Mutating a minibinder against a methyl-accepting chemotaxis protein

The target is a methyl-accepting chemotaxis protein from Acidobacteriota, or possibly one domain of it. The site is a mostly helical surface where leucines and threonines lie among charged residues.

Target sequence: MLLTFSASAQTRTRRTSAPQKRRTTSKQSSRLDATRFNAQRLEIAGLSKDLTRFLYLYGRLSKDLELTGAQAESADAANKTKSGLVDSVHAMRDRLDQLESHFRFAQGLEHQYQMLQGVSGRADEAAQSVSSNQYDRAGRILLDIATQLTDVLLEMQ

Starting minibinder, 63 residues: VFFFLESAGASEEEEMEELILSVLLSFLAQLINPDGSTKSRKKIQEEFKRMLQEFFEWRARQR

Co-folded model of the target and the binder:
């Protein structure tokens, strides 16, 4: 025993278990998939919450822009507000693009990715609509994005 | 909920909007952290969708 010896044979046994890469990978991959599933569920949930809060703010600010957008004396203030809304929609688009990417490369989320596809492109359309003073159209697109996110959430029990 | 939106005055309008947002966020919280069946979550999602759309239609009618 002092014969450190037999450690080699046990090492061979451990080495026979070393091809566990396939089994360990399969088992560990399943745990990693579950962990990633939960991470993406929390991410889309957080984004849904933030988008819902943005829609509240958007509804108020876009209404103000519609009511004052033709007034010459307030043009600079209206343009700054409009630019801020466009920037905010672009920031949301960037987060949605990240979300699409995270879902695209997460194993086990192929169906949910199919449901999510194109959401960042729709956000870009919303930003273009704000830039063109089509505030109701942009608001409707953002609303559709929010409901699309909850459709995905429903499939992620 | 639909009738809430139409009865509000100016300052009450802002209180109503904050209440609606609070309810929408409450629906999302229930959807995110379900404590019921899949049928219950689908019902909560449908209520969220409906209330969100009603909010935007109400906003469009404000002059």
């Amino acid at each position: 025993m002092l014969l450190t010896f037999s450690a080699s044979a046990q090492t061979r046994t451990r080495r026979t278990s070393a091809p566990q890469k396939r089994r360990t990978t399969s088992k560990q991959s399943s745990r990693l998939d579950a962990t990633r599933f939960n991470a993406q569920r929390l991410e889309i949930a957080g984004l849904s919450k933030d988008l819902t809060r943005f829609l509240y703010l958007y509804g108020r600010l876009s209404k103000d822009l519609e009511l004052t957008g033709a007034q010459a004396e307030s043009a600079d203030a209206a343009n700054k507000t409009k630019s801020g809304l466009v920037d905010s929609v672009h920031a949301m688009r960037d987060r949605l693009d990240q979300l699409e990417s995270h879902f695209r490369f997460a194993q086990g989320l192929e169906h949910q990715y199919q449901m999510l596809q194109g959401v960042s492109g729709r956000a870009d359309e919303a930003a273009q609509s704000v830039s063109s003073n089509q505030y109701d159209r942009a608001g409707r697109i953002l609303l559709d994005i929010a409901t699309q996110l909850t459709d995905v959430l429903l499939e992620m029990q | 909920v639909f009738f809430f939106l139409e009865s509000a005055g100016a300052s009450e309008e802002e209180e109503m909007e904050e209440l609606i947002l609070s309810v929408l966020l409450s629906f999302l919280a229930q959807l995110i952290n379900p404590d019921g069946s899949t049928k219950s979550r689908k019902k909560i999602q449908e209520e969220f969708k409906r209330m969100l759309q009603e909010f935007f239609e109400w906003r469009a009618r404000q002059r």

Structures and outcomes alike come from a predictive model, and nothing is measured in an experiment.

The binder's first helix lays L21, L24, L25 and L28 along the target's S48 to Y56 stretch. Its second helix sets F48, L52 and F56 against a patch that includes target L55, L143 and T150. Each trial starts from the best design so far, and its mutations are kept only if it outperforms that design.

Trial 1 makes A29D, and predicted affinity rises sharply. The alanine, in the first helix, has no steady partner, whereas aspartate forms a salt bridge with target K49. Pairing charges beside the leucine row probably explains the gain. D29 is carried forward.

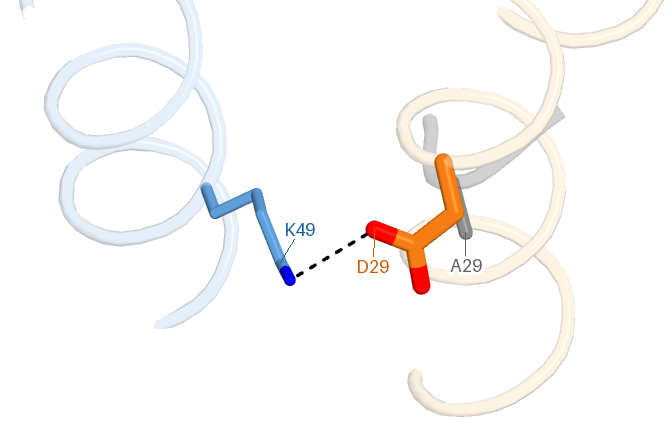
A29D beside target K49, with the old side chain gray, the new one orange and target residues blue. Throughout, dashed lines are the polar contacts of just the one model drawn; the text goes by what most predictions agree on, which may be fewer bonds.

Trial 2 combines I32V and F48L and underperforms badly in silico. At position 32, valine keeps the backbone hydrogen bond to target R41 and adds contact with target L153. Leucine still meets target T150, but binder Q45 loses a hydrogen bond to that threonine and binder L52 leaves target L55. The smaller side chains may loosen nearby packing, though neither is tested alone.

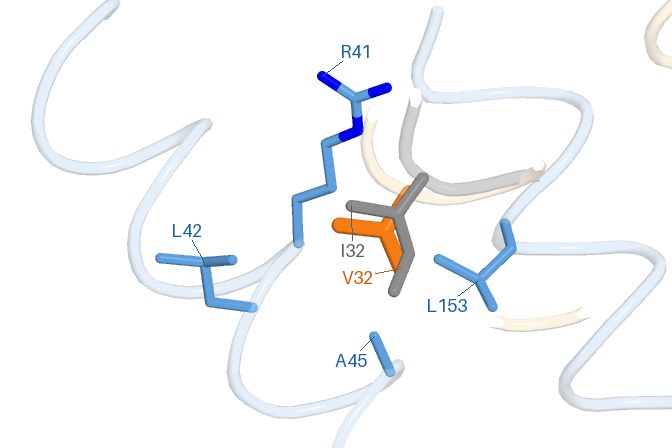
I32V among target R41, L42, A45 and L153.

Trial 3, F48M with E57L, is predicted to bind much more weakly. Methionine retains contact with target T150, while leucine gives up the glutamate's marginal approach to target R140. Binder L52 again leaves target L55. That shared loss suggests the rigid F48 ring supports its neighbors, but the removed charge could matter too.

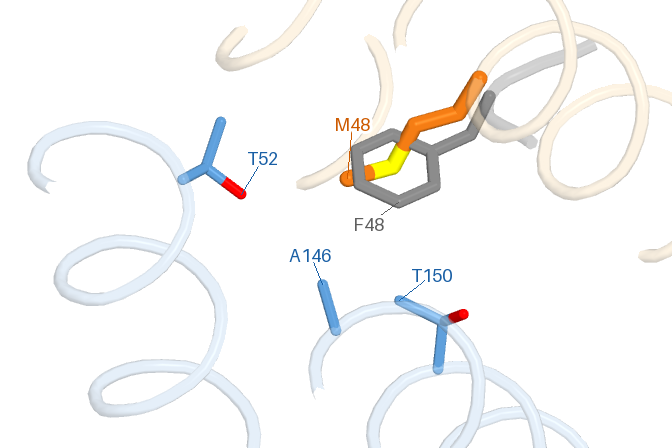
F48M with target T52, A146 and T150.

Trial 4 introduces R63I, leaving predicted affinity about the same. The binder's terminal arginine only grazes target K63, while isoleucine rests against target K63 and E66. The added contact brings no clear benefit, perhaps because a chain end is mobile.

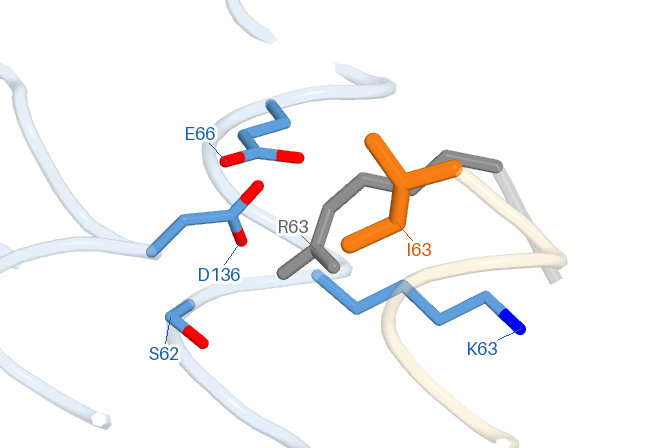
R63I near target S62, K63, E66 and D136.

In trial 5, R63P is about as likely to bind as the best design so far, by the model. Proline, like arginine, hardly reaches target K63, so little appears to depend on this side chain. The binder keeps R63.

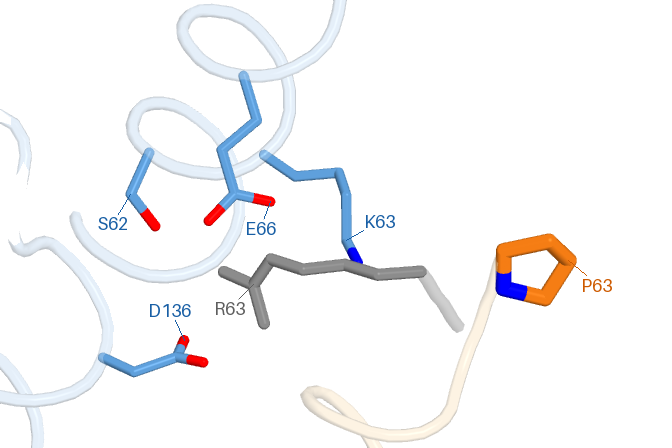
R63P near target S62, K63, E66 and D136.

Trial 6 pairs R41K with R59Q and is predicted to bind more tightly. Binder residue 41 trades a hydrogen bond to the backbone of target L153 for one to target Q157. At the other end of the second helix, glutamine removes a positive charge close to target R60. Relief of repulsion is plausible, but either mutation could be responsible. Both are kept.

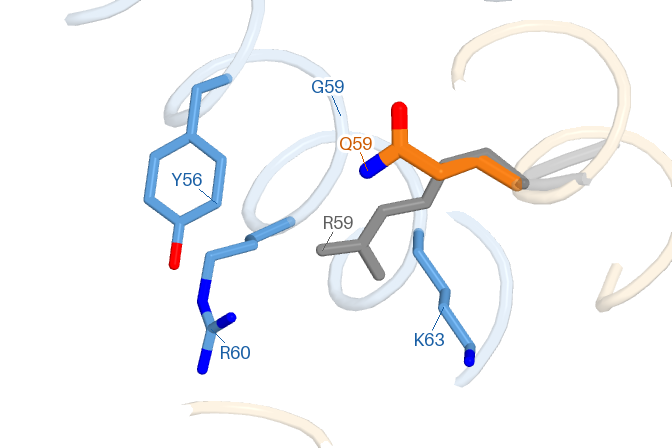
R59Q facing target Y56, G59, R60 and K63.

Trial 7 makes L31R and L52N, and predicted affinity falls steeply. Beforehand, binder L31 lies against target T150 and L153, and binder L52 against target L55 and L143. The variant cannot be placed reliably, so its contacts are unknown. Polar replacements presumably suit these largely nonpolar patches poorly.

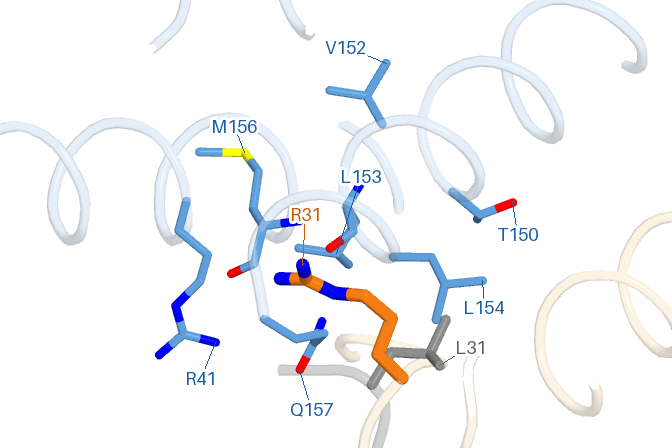
L31R, laid onto the earlier design's pose, near target T150, L153, L154 and Q157.

With F55Y and F56H, trial 8 is far less likely to bind, by the model. Binder F55 originally contacts target Y56, and binder F56 covers target G139, R140 and L143. Both rings become more polar, which may make burial costlier, but there is no dependable structure of the new complex to check this against.

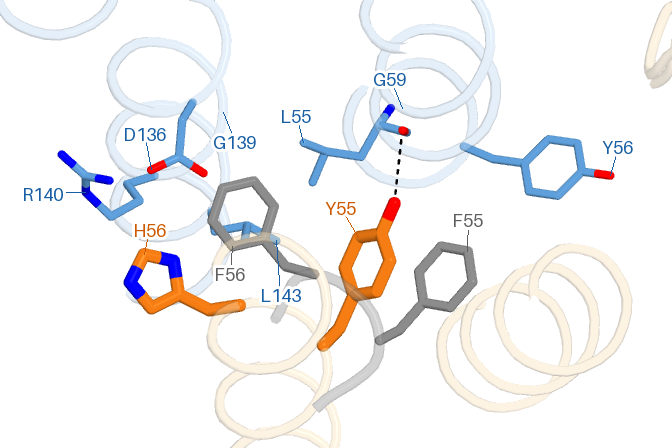
F55Y and F56H near target L55, Y56, G139, R140 and L143.

Trial 9, A60Q with R63P, outperforms the best design so far in silico. Position 60, previously unengaged, gains a backbone hydrogen bond to target K63, as does binder Q62. Proline forfeits the salt bridges that R63 by now makes with target E66 and D136. Its earlier neutral result points toward A60Q or the combination, although the background has since changed. Both mutations go forward.

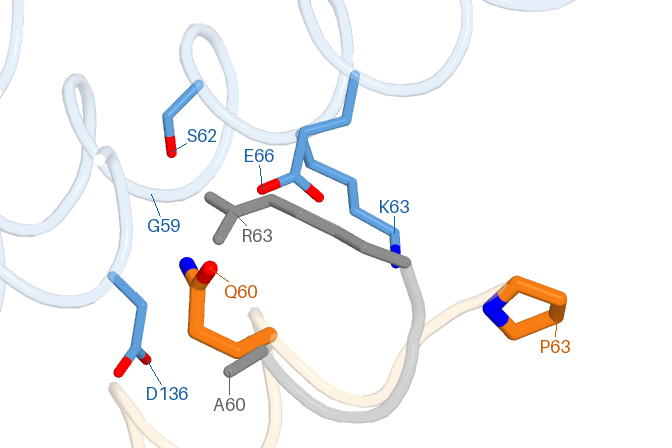
A60Q and R63P near target S62, K63 and E66, with the old binder laid onto the new pose.

Trial 10 applies R61Q and P63L, and predicted affinity holds level. Position 61 loses a glancing contact with target K63, and leucine only skims target K63 and L67, as proline does. These side chains seem peripheral.

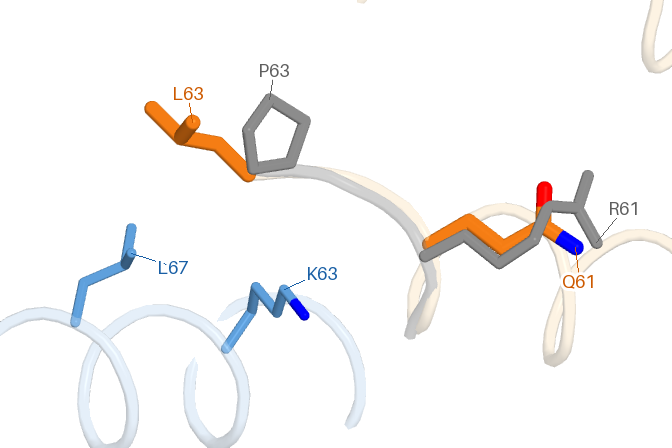
R61Q and P63L beside target K63 and L67.

Trial 11, Q45K with L52V, performs about equally in silico. Lysine replaces hydrogen bonds to target T150 and D151 with a salt bridge to the latter. The shorter valine holds target L143 but loses target L55. Both changes may be harmless, or a gain may offset a loss.

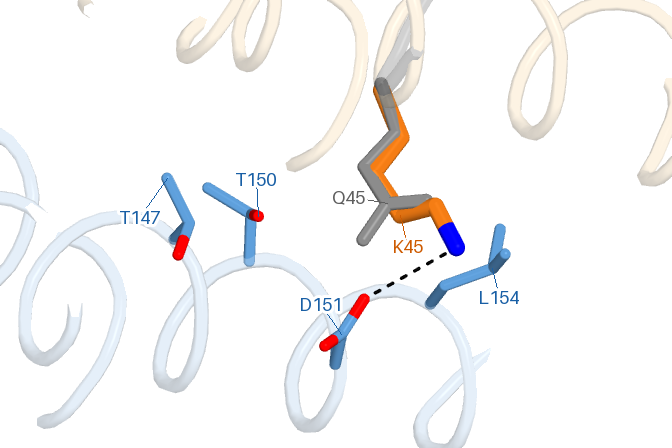
Q45K with target T147, T150, D151 and L154.

In trial 12, E17D and L25Q are predicted to destabilize the complex greatly. Aspartate stays against target Y56 and adds a hydrogen bond to it. Binder L25 spans target K49, T52 and R53, but glutamine retains only the lysine. Lost hydrophobic coverage along the first helix is the likelier cause, though it is not isolated.

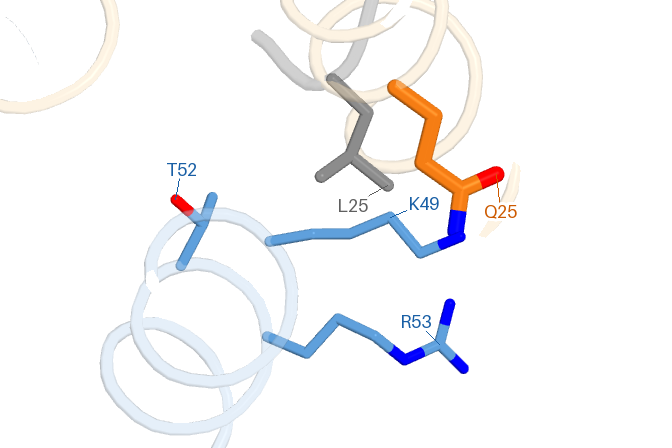
L25Q against target K49, T52 and R53.

Trial 13 tests E18D with L25E and is predicted to bind more weakly. Position 18 loses a faint contact with target Y56. Glutamate at 25 leaves target T52 but forms a salt bridge with target R53. That pairing may soften the loss relative to glutamine without making up for the leucine.

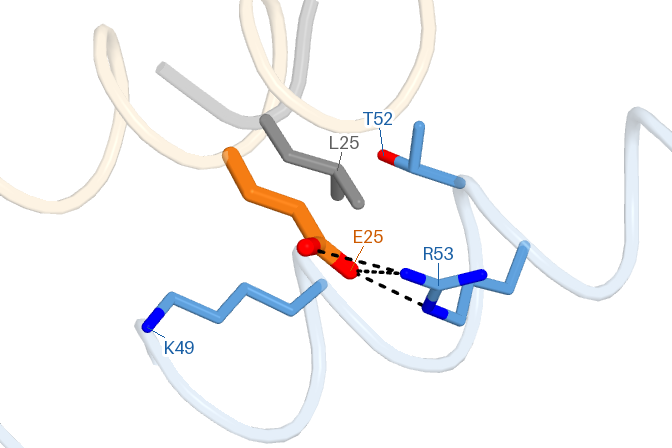
L25E against target K49, T52 and R53.

Trial 14 brings in I32M and Q53E, with essentially no change in predicted affinity. Methionine extends its reach to target L42 and L153, and glutamate adds a salt bridge to target R140 while staying on target L143. The richer contacts do not explain the flat result.

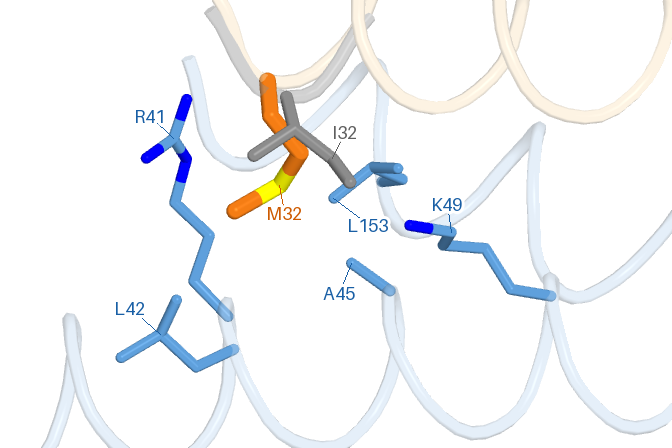
I32M among target R41, L42, A45 and L153.

Trial 15, D29E with L31Y, underperforms by a wide margin in silico. Glutamate preserves the salt bridge to target K49. Tyrosine keeps the leucine's backbone bond to target Q157 and adds hydrogen bonds to the target backbone at T150 and L154. These contacts offer no explanation, though the larger side chains might introduce strain.

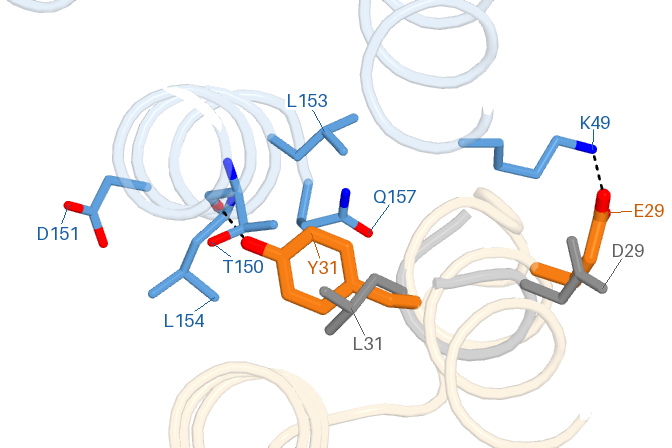
D29E and L31Y with target K49, T150, L153, L154 and Q157.

Trial 16 makes Q59D, and predicted affinity falls. Glutamine donates a hydrogen bond to the backbone of target Y56, which the shorter aspartate does not. Binder Q60 and Q62 also lose their backbone bonds to target K63. Reach and hydrogen bonding seem to matter more here than a negative charge near target R60.

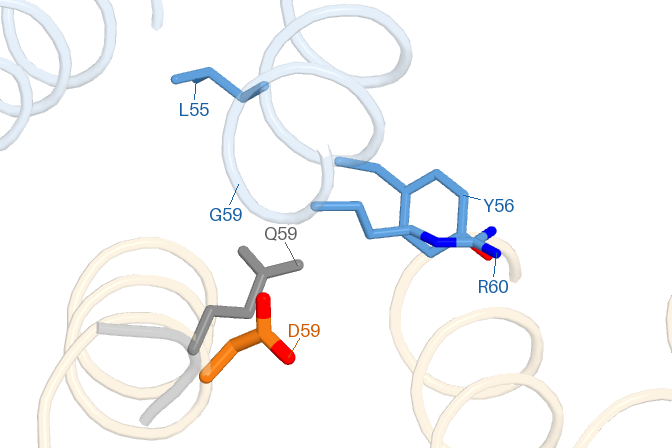
Q59D facing target L55, Y56, G59 and R60.

In trial 17, I32A and F56Y are predicted to stabilize the complex. Alanine gives up contacts with target R41 and A45 and settles against target L153. The binder's new tyrosine stays on target G139, exchanges target Y58 for R140, and hydrogen bonds to target D136. A ring with a well-partnered hydroxyl may help, but the two effects cannot be separated. Both mutations are kept.

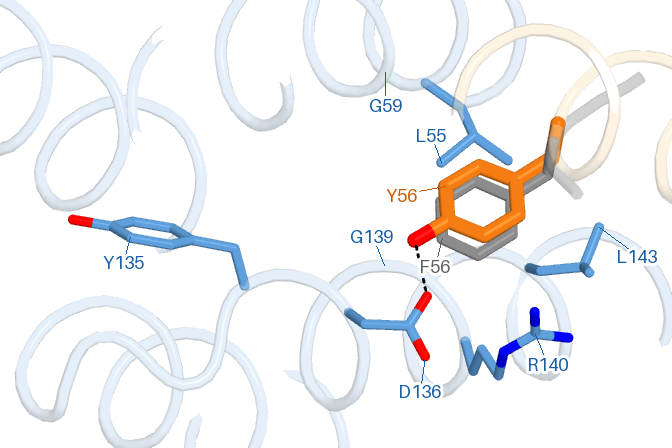
F56Y near target D136, G139, R140 and L143.

Trial 18 introduces S11E and leaves predicted binding much as it is. Neither serine nor glutamate makes steady contact with the target from this early part of the first helix, so the added charge appears to have no partner.

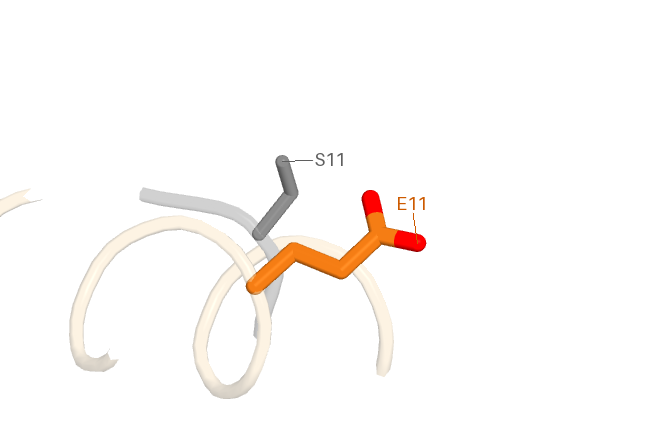
S11E, with no target residue close enough to draw.

The best design overall comes from trial 17 and carries A29D, I32A, R41K, F56Y, R59Q, A60Q and R63P. It far outperforms the start in silico, and its interface is predicted with confidence.

Final sequence: VFFFLESAGASEEEEMEELILSVLLSFLDQLANPDGSTKSKKKIQEEFKRMLQEFYEWQQRQP

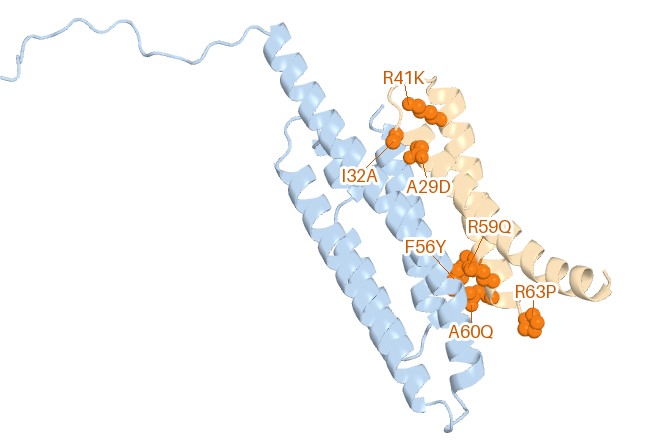
The final complex, with the target pale blue, the binder pale orange and side chains that differ from the start as orange spheres.

The predictions favor a binder with a hydrophobic center: leucines at 21, 24, 25 and 28 around target K49, T52 and Y56, L31 against target L153, F48 on target T150, an aliphatic residue at 52 on target L143, and F55 on target Y56. Around it they favor well-matched polar groups, most clearly aspartate at 29 opposite target K49. Glutamine suits position 59, and tyrosine at 56 reaching target D136 and glutamine at 60 near target K63 are each supported as part of a pair of mutations.

The predictions argue against polar replacements for the binder's leucines at 25, 31 and 52, loss of the ring at 48, F55Y together with F56H, and aspartate at 59, though all but the last rest on double mutations. Side chains at 11, 61 and 63 appear to matter little, and extra contacts alone do not ensure tighter predicted binding.